# Fitting a nanobody to a SPOR domain

A protein surface that mixes greasy side chains, charges and exposed backbone poses a problem of compensation. A binder must cover the nonpolar parts while replacing the hydrogen bonds that the polar parts lose when water is displaced. The target here, a SPOR domain-containing protein from Paenacidovorax monticola, presented such a surface across its helices, strands and loops.

Target sequence: MQAKRYYITVGVFADGANARKVDKQLRQAKLPTQVQTVGTNKGEYTRVRAGPFRKASEARAAARRIRAMGLEAVVFQQR

Starting nanobody: QVQLQESGGGSVQAGGSLKLSCAASGRTFSRYTMGWFRQAPGQDREFVATISRYGLTLYADSVKGRFTISRDNAKNTGYLQMNSLKPEDTAVYYCAAGKGFFGDSVGLYDYWGQGTQVTVSS

Modelled complex:
Amino acid sequence: MQAKRYYITVGVFADGANARKVDKQLRQAKLPTQVQTVGTNKGEYTRVRAGPFRKASEARAAARRIRAMGLEAVVFQQR
Amino acid sequence: QVQLQESGGGSVQAGGSLKLSCAASGRTFSRYTMGWFRQAPGQDREFVATISRYGLTLYADSVKGRFTISRDNAKNTGYLQMNSLKPEDTAVYYCAAGKGFFGDSVGLYDYWGQGTQVTVSS
């Protein structure tokens, strides 16, 4: 059985420089981060997430902190 | 549905200032990320600035330090204060709003104003 992982999507960017600005704010808040390039039939985008978190409760607490910073925070469970 | 109306555009000399407004109607503005984009003739719409519904801001490098995005949710209005204007800032400026993720892509914004012209002369 794989360990459950939770992520919080914070933003999606066409310009990787803008993604790095948001990633920096998350790291300055001592949050774990993941920055991934996502390819689509319309081009490449950079997705910034907080995580991974092992527990849903940890992800929800982090989401509240991220929202308090003025960011959108949508929690996902990754299988 | 939300409807957006820009105002405050005009002509200024280089080094001057303008403040754009974006009035929202139809739905509560506070539920949306708001952005400003601009389009010069022959070019695609270019990201200028965005502000999350909770007040986080992001600026294009070309305007950072000169432009300030803000919002007044009680008045359903967004603003773009433009200082130290350059001829390169000449464009039609569009206000946009979206409920999706925070970001700089045109595709994240569902609602758009009609645009206001800003002209900066040497």
């Amino acid at each position: 059985m794989q360990a459950k992982r939770y992520y919080i999507t914070v933003g999606v960017f066409a310009d990787g420089a803008n993604a790095r600005k948001v990633d920096k704010q998350l790291r300055q808040a001592k949050l774990p981060t993941q920055v991934q390039t996502v390819g689509t039939n319309k081009g490449e985008y950079t997705r910034v997430r907080a995580g991974p978190f092992r527990k849903a409760s940890e992800a929800r607490a982090a989401a509240r902190r991220i929202r308090a910073m003025g960011l959108e925070a949508v929690v996902f469970q990754q299988r | 549905q939300v409807q957006l109306q820009e105002s405050g555009g005009g002509s200024v000399q280089a080094g001057g200032s303008l403040k754009l407004s974006c009035a929202a109607s139809g739905r509560t503005f506070s539920r949306y990320t708001m952005g400003w984009f601009r389009q010069a003739p022959g070019q695609d719409r270019e990201f200028v600035a965005t502000i999350s519904r909770y007040g986080l801001t992001l600026y294009a490098d070309s305007v950072k330090g000169r432009f300030t995005i803000s919002r007044d949710n009680a008045k359903n209005t967004g603003y773009l204060q433009m200082n130290s204007l350059k001829p390169e800032d000449t464009a039609v400026y569009y206000c946009a709003a979206g409920k999706g993720f925070f970001g700089d892509s045109v595709g994240l914004y569902d609602y758009w104003g009609q645009g206001t012209q800003v002209t900066v002369s040497s």

Nothing was measured in the laboratory: every structure and outcome was computed by prediction. Residues are numbered sequentially along each chain, without an antibody numbering scheme.

In the starting model, the binder's CDR2 lay against target Arg67 and Gly70 to Glu72, and reached across to target Phe13, Asn18 and Lys21. CDR3 followed the target strand containing Val12 into the loop at Ala14 and Asp15. Each round changed the running best, initially this design, and was compared with it.

## Round 1

The variant with Gly55Tyr in CDR2 and Asp104Tyr in CDR3 was predicted to bind far worse, and no reliable complex emerged.

Binder Gly55 had made no consistent contact. Asp104, however, had hydrogen-bonded to the backbone of target Ala14 and Asp15 and to the Asn18 side chain. A compact carboxylate can accept several such bonds at once, which a bulky phenol is unlikely to reproduce, although either change could have been responsible.

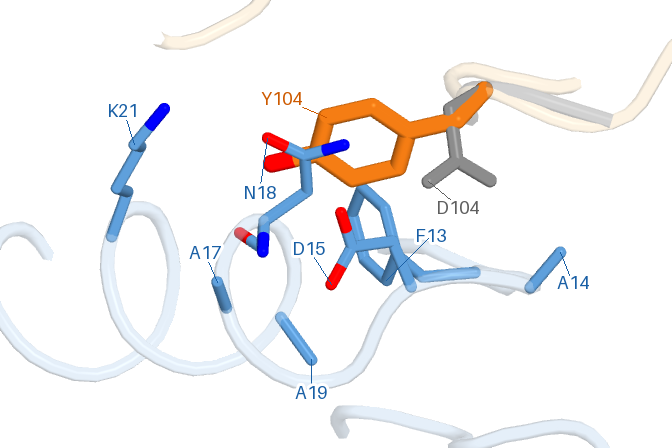
Asp104Tyr overlaid on the earlier pose near target Ala14, Asp15 and Asn18, with the old side chain gray, the new one orange and target residues blue. Only one of the repeated predictions is pictured each time, with dashes for its possible hydrogen bonds; some don't hold up in repeat predictions, and the text doesn't count them.

## Round 2

Predicted binding rose with Leu56Arg in CDR2, and this variant became the running best.

Leucine had rested against target Gly70 and Leu71. Arginine kept that packing, added a hydrogen bond to Gln25 on a target helix, and paired its backbone with that of Gly70. Binder Arg53 also gained a backbone hydrogen bond to target Glu72. Arginine's hydrocarbon stem probably stood in for leucine while its polar tip reached a new partner.

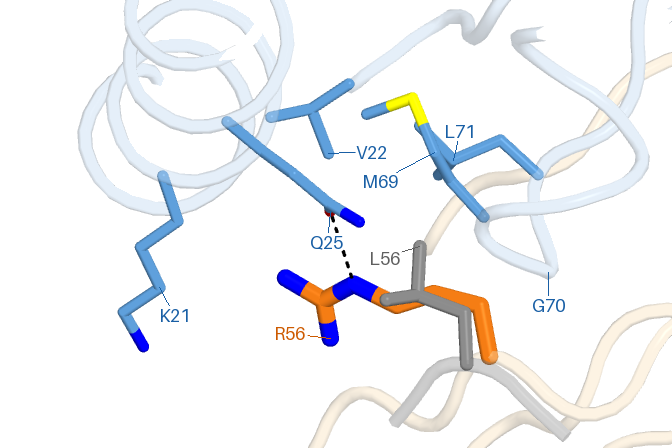
Leu56Arg beside target Gln25, Gly70 and Leu71.

## Round 3

When Gly100Leu, Gly103Ser and Asp104Tyr were introduced into CDR3, the predicted complex was far weaker, with no dependable orientation.

Binder Gly100 had only grazed target Glu72 and Val74, and Gly103 had grazed target Val12 and Phe13. Losing the hydrogen bonds of Asp104 was again a plausible cause, but the glycine changes could not be assessed separately.

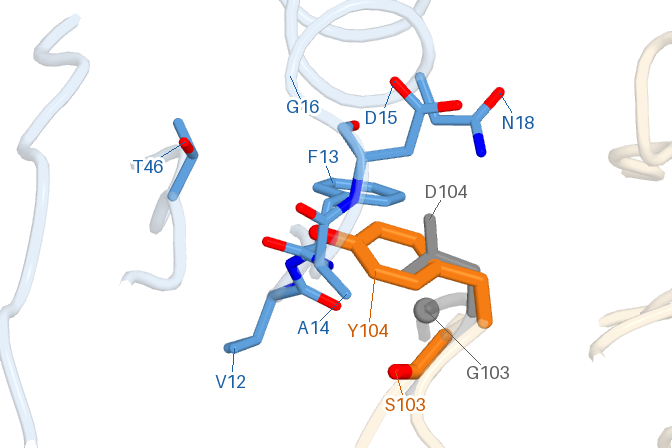
Asp104Tyr and Gly103Ser overlaid on the earlier pose, near target Val12 to Asp15 and Asn18.

## Round 4

Arg56Met with Leu58Phe, both in CDR2, was expected to weaken binding.

Methionine preserved the contacts with target Gly70 and Leu71 but lost the hydrogen bond to target Gln25. Leu58 had touched target Phe13 and Asn18, whereas phenylalanine touched Phe13, Lys21 and Val22. The missing polar tip at binder position 56 was a reasonable suspect, though it was not tested alone.

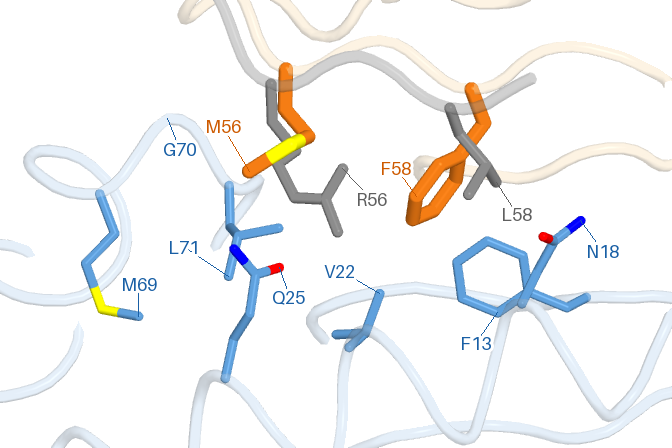
Arg56Met and Leu58Phe among target Phe13, Val22, Gln25 and Leu71.

## Round 5

The combination of Gly55Pro, Arg56Lys and Phe102Leu was predicted to bind far worse and could not be placed with confidence.

In the running best, Gly55 brushed target Gly70, Arg56 bonded to target Gln25, and CDR3's Phe102 lay against target Phe13, Leu71 and Glu72. Proline restricts the backbone far more than glycine and may have distorted CDR2, but the three effects were inseparable.

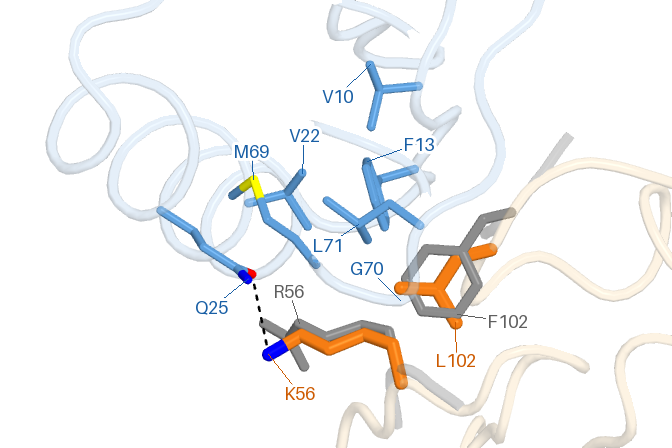
Phe102Leu and Arg56Lys near target Phe13, Gln25 and Leu71.

## Round 6

Predicted binding stayed about level with Gly107Glu in CDR3, so the change was not retained.

Glycine had made no lasting contact. Glutamate lay against target Lys42 without forming a salt bridge. Opposite charges at an exposed edge often remain well hydrated, which may explain why proximity brought so little.

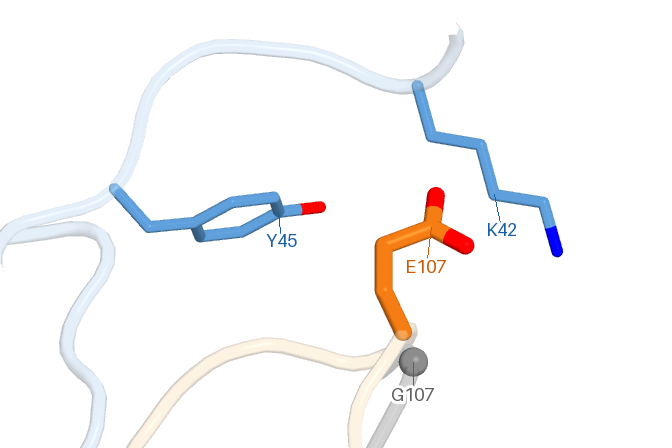
Gly107Glu near target Lys42 and Tyr45.

## Round 7

When Tyr54Glu alone was introduced into CDR2, the modelled complex was far weaker and had no trustworthy pose.

The tyrosine had covered target Arg67, Gly70 and Glu72. Glutamate might seem a natural partner for that arginine, but it removed a broad ring and brought negative charge toward Glu72. This isolated change suggested that the patch needed coverage more than it needed an opposite charge for Arg67.

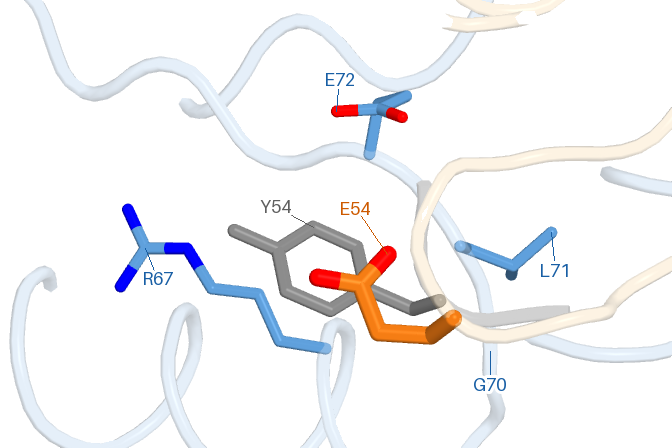
Tyr54Glu beside target Arg67, Gly70 and Glu72.

## Round 8

Ser52Arg, Arg53Tyr and Asp104Tyr together were expected to weaken binding greatly, and the model found no convincing arrangement.

In CDR2, Ser52 had hydrogen-bonded to the backbone of target Gly70, and Arg53 had formed a salt bridge with target Glu72. With Asp104 also replaced, polar attachments in both loops were disturbed at once, leaving individual costs unknown.

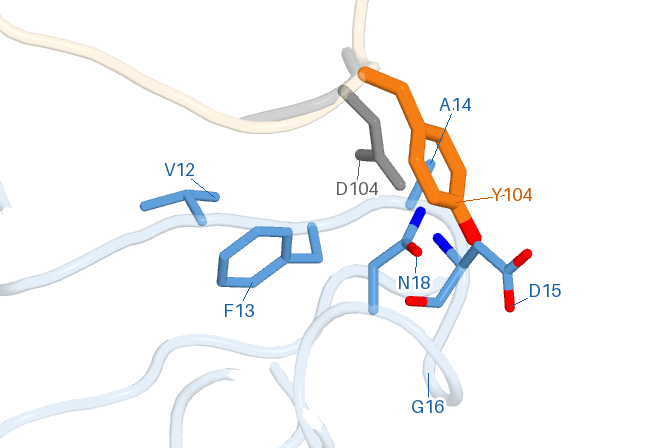
Asp104Tyr overlaid on the earlier pose beside target Ala14, Asp15 and Asn18.

## Round 9

The Arg56Lys and Phe102Ile variant was predicted to bind worse.

Lysine retained arginine's contacts, including the bond to target Gln25. Isoleucine kept the backbone bond to target Val12 and packing on Phe13, but no longer reached Leu71 or Glu72. Binder Thr33 and the Arg53 backbone also lost hydrogen bonds to target Glu72. Loosening around that glutamate may have mattered, though neither change could be singled out.

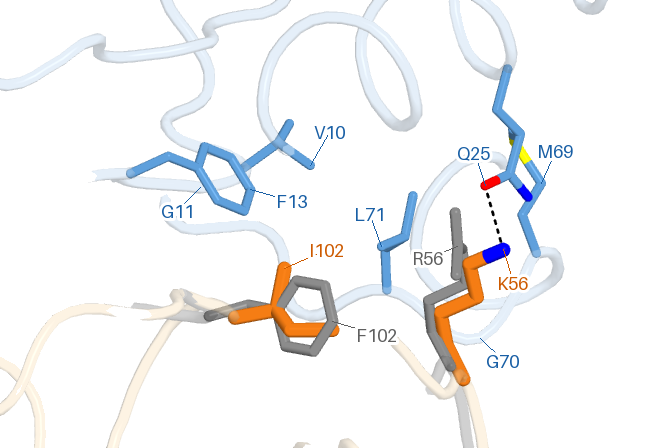
Phe102Ile and Arg56Lys near target Phe13, Gln25 and Leu71.

## Round 10

Predicted binding rose with Thr33Val in CDR1 and Leu58Phe, and both entered the running best.

Valine replaced threonine's hydrogen bond to target Glu72 with simple packing. Phe58 kept leucine's contacts with target Phe13 and Asn18 and extended them to Lys21 and Val22. The gain came although framework Asp61 lost its salt bridge to target Lys21, and binder Phe102 its contact with target Phe13.

The larger ring plausibly filled the space between the target's strand and helix. Its different result in round 4, alongside Met56, showed why accompanying changes matter.

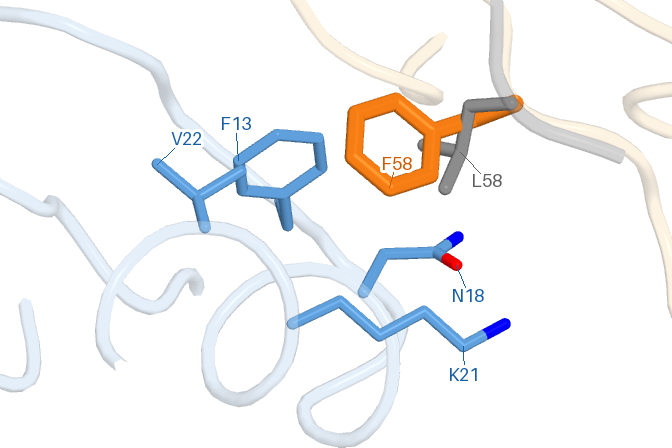
Leu58Phe against target Phe13, Asn18, Lys21 and Val22.

## Round 11

When Val33Pro, Gly55Tyr and Asp104Val were introduced, the predicted complex was far weaker and lacked a reliable placement.

Binder Val33 had touched target Glu72, and Gly55 had skimmed target Gly70. Valine at 104 is near aspartate in size but has no side-chain acceptor for target Ala14, Asp15 or Asn18. Altered loop geometry at 33 or 55 could also have contributed.

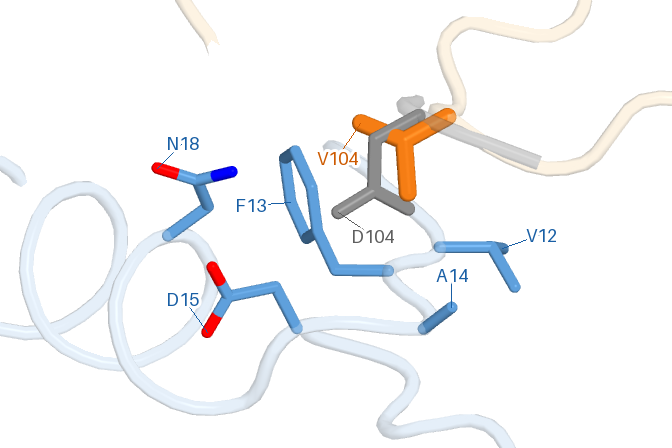
Asp104Val overlaid on the earlier pose near target Ala14, Asp15 and Asn18.

## Round 12

Tyr54Gly, Phe58Asn and Tyr59Val, all in CDR2, were expected to weaken binding greatly.

Gly54 lost target Arg67 and scarcely reached Gly70 and Glu72. Asn58 hydrogen-bonded to the backbone of target Asn18 but abandoned Phe13, Lys21 and Val22. Val59 gained a backbone hydrogen bond to target Lys21, and binder Asp61 recovered its salt bridge there. These polar gains apparently could not replace the surface that two rings had covered.

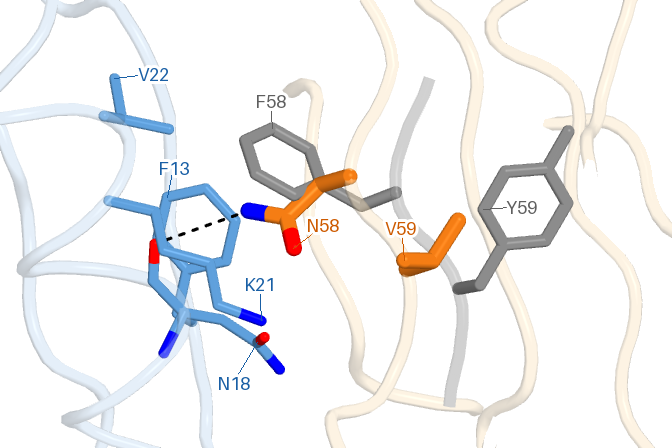
Phe58Asn and Tyr59Val near target Phe13, Asn18, Lys21 and Val22.

## Round 13

The variant carrying Val33Glu, Tyr54Arg and Phe58Val was predicted to bind far worse.

Glu33 placed a negative charge beside target Glu72. Arg54 kept tyrosine's packing partners and formed a salt bridge with Glu72, but approached the like-charged target Arg67. Of the four target residues that Phe58 had covered, Val58 touched only Asn18. Repulsion and lost packing probably both contributed. As round 7 had also suggested, either charge at binder position 54 faces a like-charged neighbour.

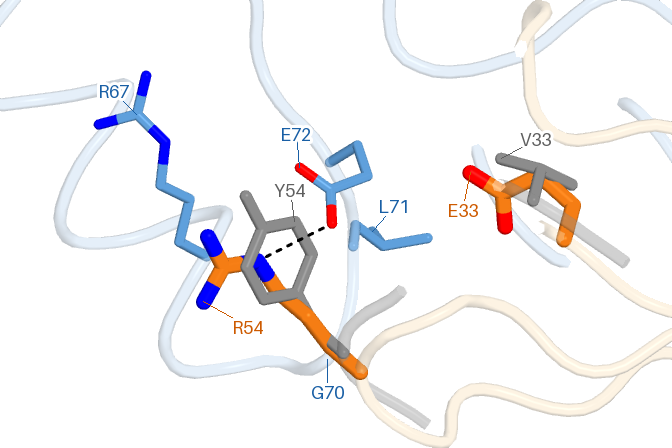
Tyr54Arg and Val33Glu near target Arg67 and Glu72.

## Round 14

Predicted binding dropped sharply with Tyr54Thr and Asp104Val, and no credible pose remained.

Threonine was probably too short to span target Arg67, Gly70 and Glu72 as tyrosine had. Valine could not supply aspartate's hydrogen bonds to target Ala14, Asp15 and Asn18. Either loss might have sufficed.

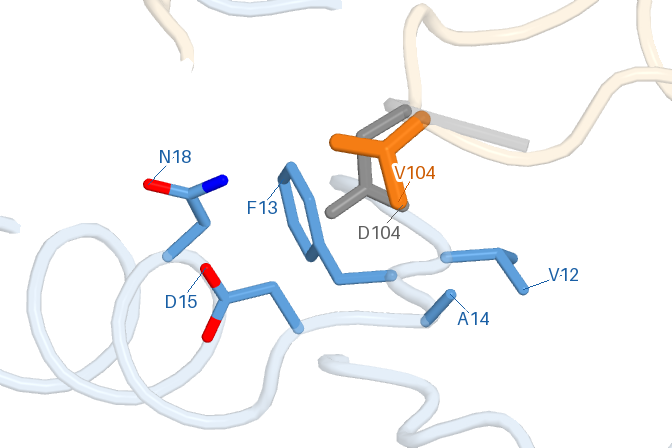
Asp104Val overlaid on the earlier pose beside target Phe13, Ala14, Asp15 and Asn18.

## Round 15

When Gly103Ser and Ser105Ala were introduced into CDR3, the predicted complex was tighter, and both were carried forward.

Where glycine had made only glancing contact, Ser103 hydrogen-bonded to the backbone of target Val12. Ala105 gave up serine's hydrogen bond to target Tyr45 but still packed against it, and binder Phe102 regained target Phe13. A small polar side chain seemed suited to the exposed strand, although the credit belonged to the pair. Gly103Ser had thus been an unlikely sole cause of the result in round 3.

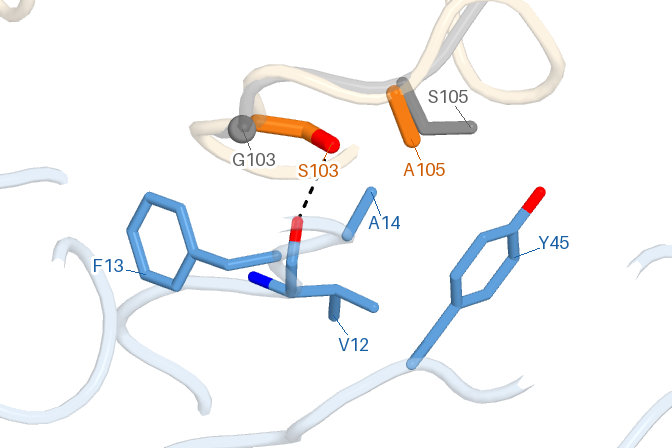
Gly103Ser and Ser105Ala near target Val12, Phe13 and Tyr45.

## Round 16

Phe102Leu, Gly107Glu and Leu108Phe, all in CDR3, were expected to strengthen binding, and this variant became the running best.

Leu102 gave up target Leu71 and Glu72, kept Phe13, and made backbone hydrogen bonds to target Val10 as well as Val12. Glu107, replacing a glycine without steady contacts, hydrogen-bonded to target Thr40 and Tyr45 and packed against both and Lys42. Phe108 added target Tyr45 to leucine's contact with Val12.

Gly107Glu alone had made little difference in round 6. The altered neighbours may now have positioned it better, but no variant separated these contributions.

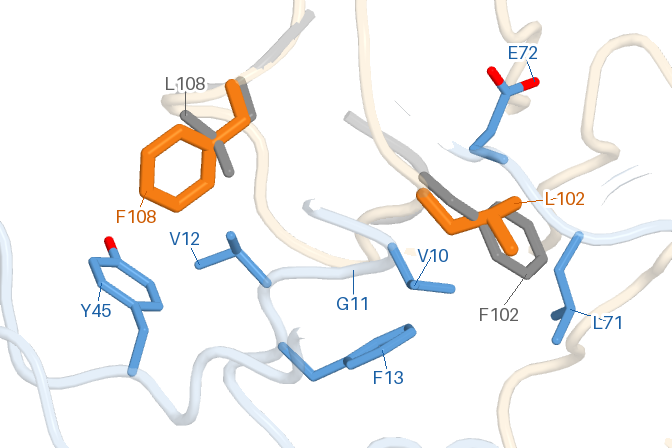
Phe102Leu and Leu108Phe near target Val10, Val12, Phe13 and Tyr45.

## Round 17

The Ala105Leu and Glu107Gly variant was predicted to bind worse.

Leu105 added target Val12 and Ala14 to alanine's contact with Tyr45, while Gly107 lost all of glutamate's interactions with target Thr40, Lys42 and Tyr45. Binder Asp104 also lost its bond to target Asn18, and Leu102 its packing on target Phe13. The cost could have come from removing glutamate, from leucine displacing the loop, or both.

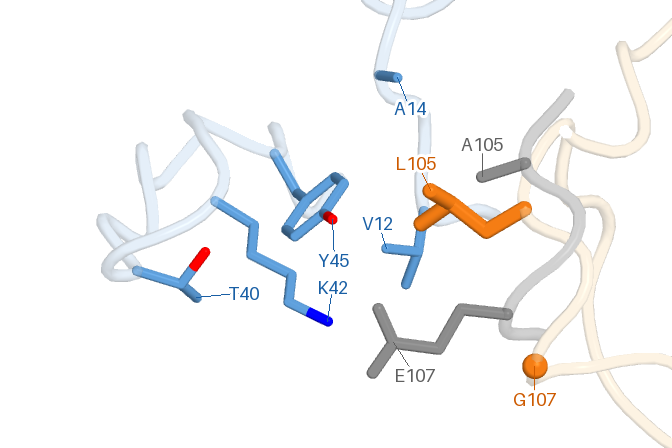
Ala105Leu and Glu107Gly near target Val12, Ala14, Thr40, Lys42 and Tyr45.

## Round 18

Predicted binding fell steeply with Arg53Tyr and Asp104His, leaving no well-defined complex.

Tyrosine could not maintain arginine's salt bridge with target Glu72. Histidine removed a negative charge near target Asp15, but its ring was probably a poor substitute for the carboxylate bonded to that residue's backbone and its neighbours.

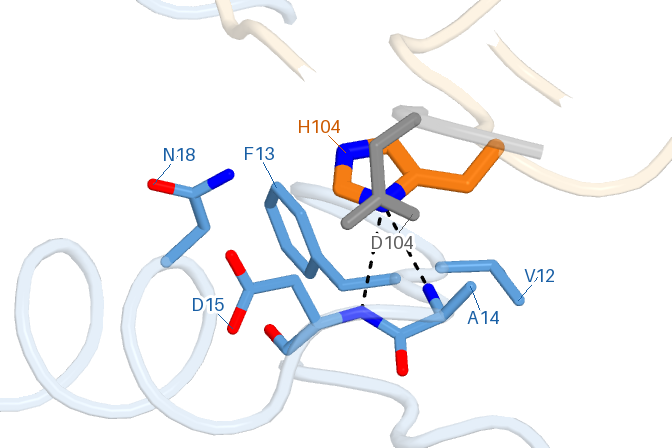
Asp104His near target Ala14, Asp15 and Asn18.

## Round 19

When Phe101Ile and Ser103Lys were introduced into CDR3, the predicted complex was far weaker.

Ile101 kept phenylalanine's contacts with target Thr9, Gly11 and Val12, and added Val10 and Val74. Lys103 lost serine's bond to the Val12 backbone and hardly touched the target. Binder Phe58 also separated from target Phe13. Lysine may have fitted poorly beside the strand, but the contacts did not fully explain so large a decline.

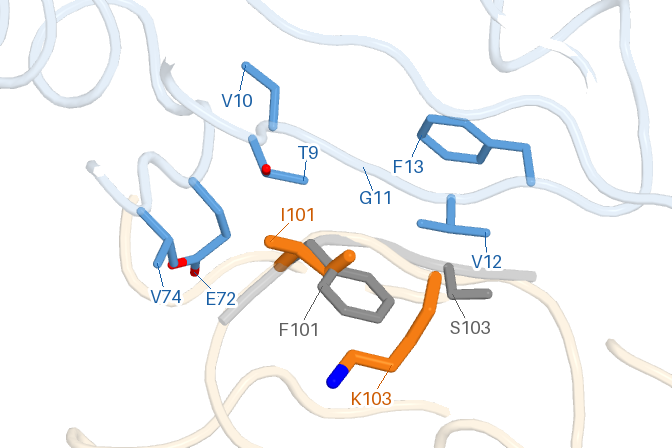
Phe101Ile and Ser103Lys near target Thr9 to Phe13 and Val74.

## The final design

The best design overall came from round 16. It carried Thr33Val, Leu56Arg, Leu58Phe, Phe102Leu, Gly103Ser, Ser105Ala, Gly107Glu and Leu108Phe, and was predicted to bind far better than the start, with a confidently modelled interface.

Final nanobody: QVQLQESGGGSVQAGGSLKLSCAASGRTFSRYVMGWFRQAPGQDREFVATISRYGRTFYADSVKGRFTISRDNAKNTGYLQMNSLKPEDTAVYYCAAGKGFLSDAVEFYDYWGQGTQVTVSS

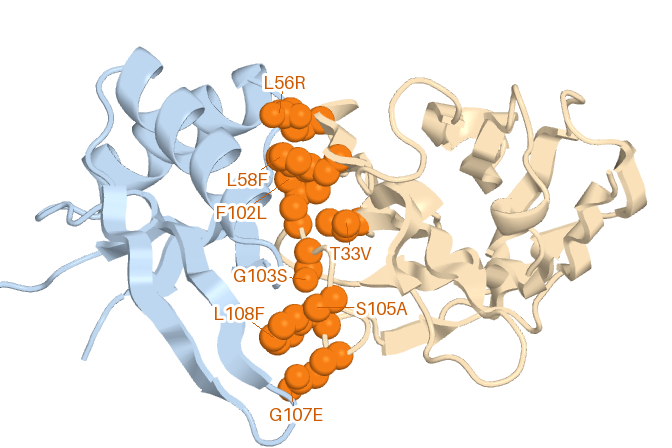
The final complex, with the target pale blue, the binder pale orange and side chains that differ from the start as orange spheres.

## What this target wants from a binder

Along the target's Val10 to Phe13 strand, the predictions favored hydrophobic binder residues at 101, 102 and 108, backbone pairing from 102, and a small hydrogen-bonding side chain at 103. Asp104 anchored the adjoining target loop. Every variant replacing it fared far worse, although none changed it alone. Beside target Thr40 and Tyr45, the favored combination was a small residue at 105 and glutamate at 107.

In CDR2, the predictions favored Ser52 against the backbone of target Gly70 and Arg53 paired with target Glu72. They also favored a neutral aromatic ring at 54, a long hydrogen-bond donor at 56 reaching target Gln25, and phenylalanine at 58 covering target Phe13 and the nearby helix. The clearest evidence came from the single changes at 54 and 56.

The changes to avoid, on these predictions, were shrinking the rings at 54 and 58, charging position 54, placing an acid at 33 beside target Glu72, and replacing Asp104. Larger residues at 55 and lysine at 103 appeared only in poorly faring combinations and also warranted caution.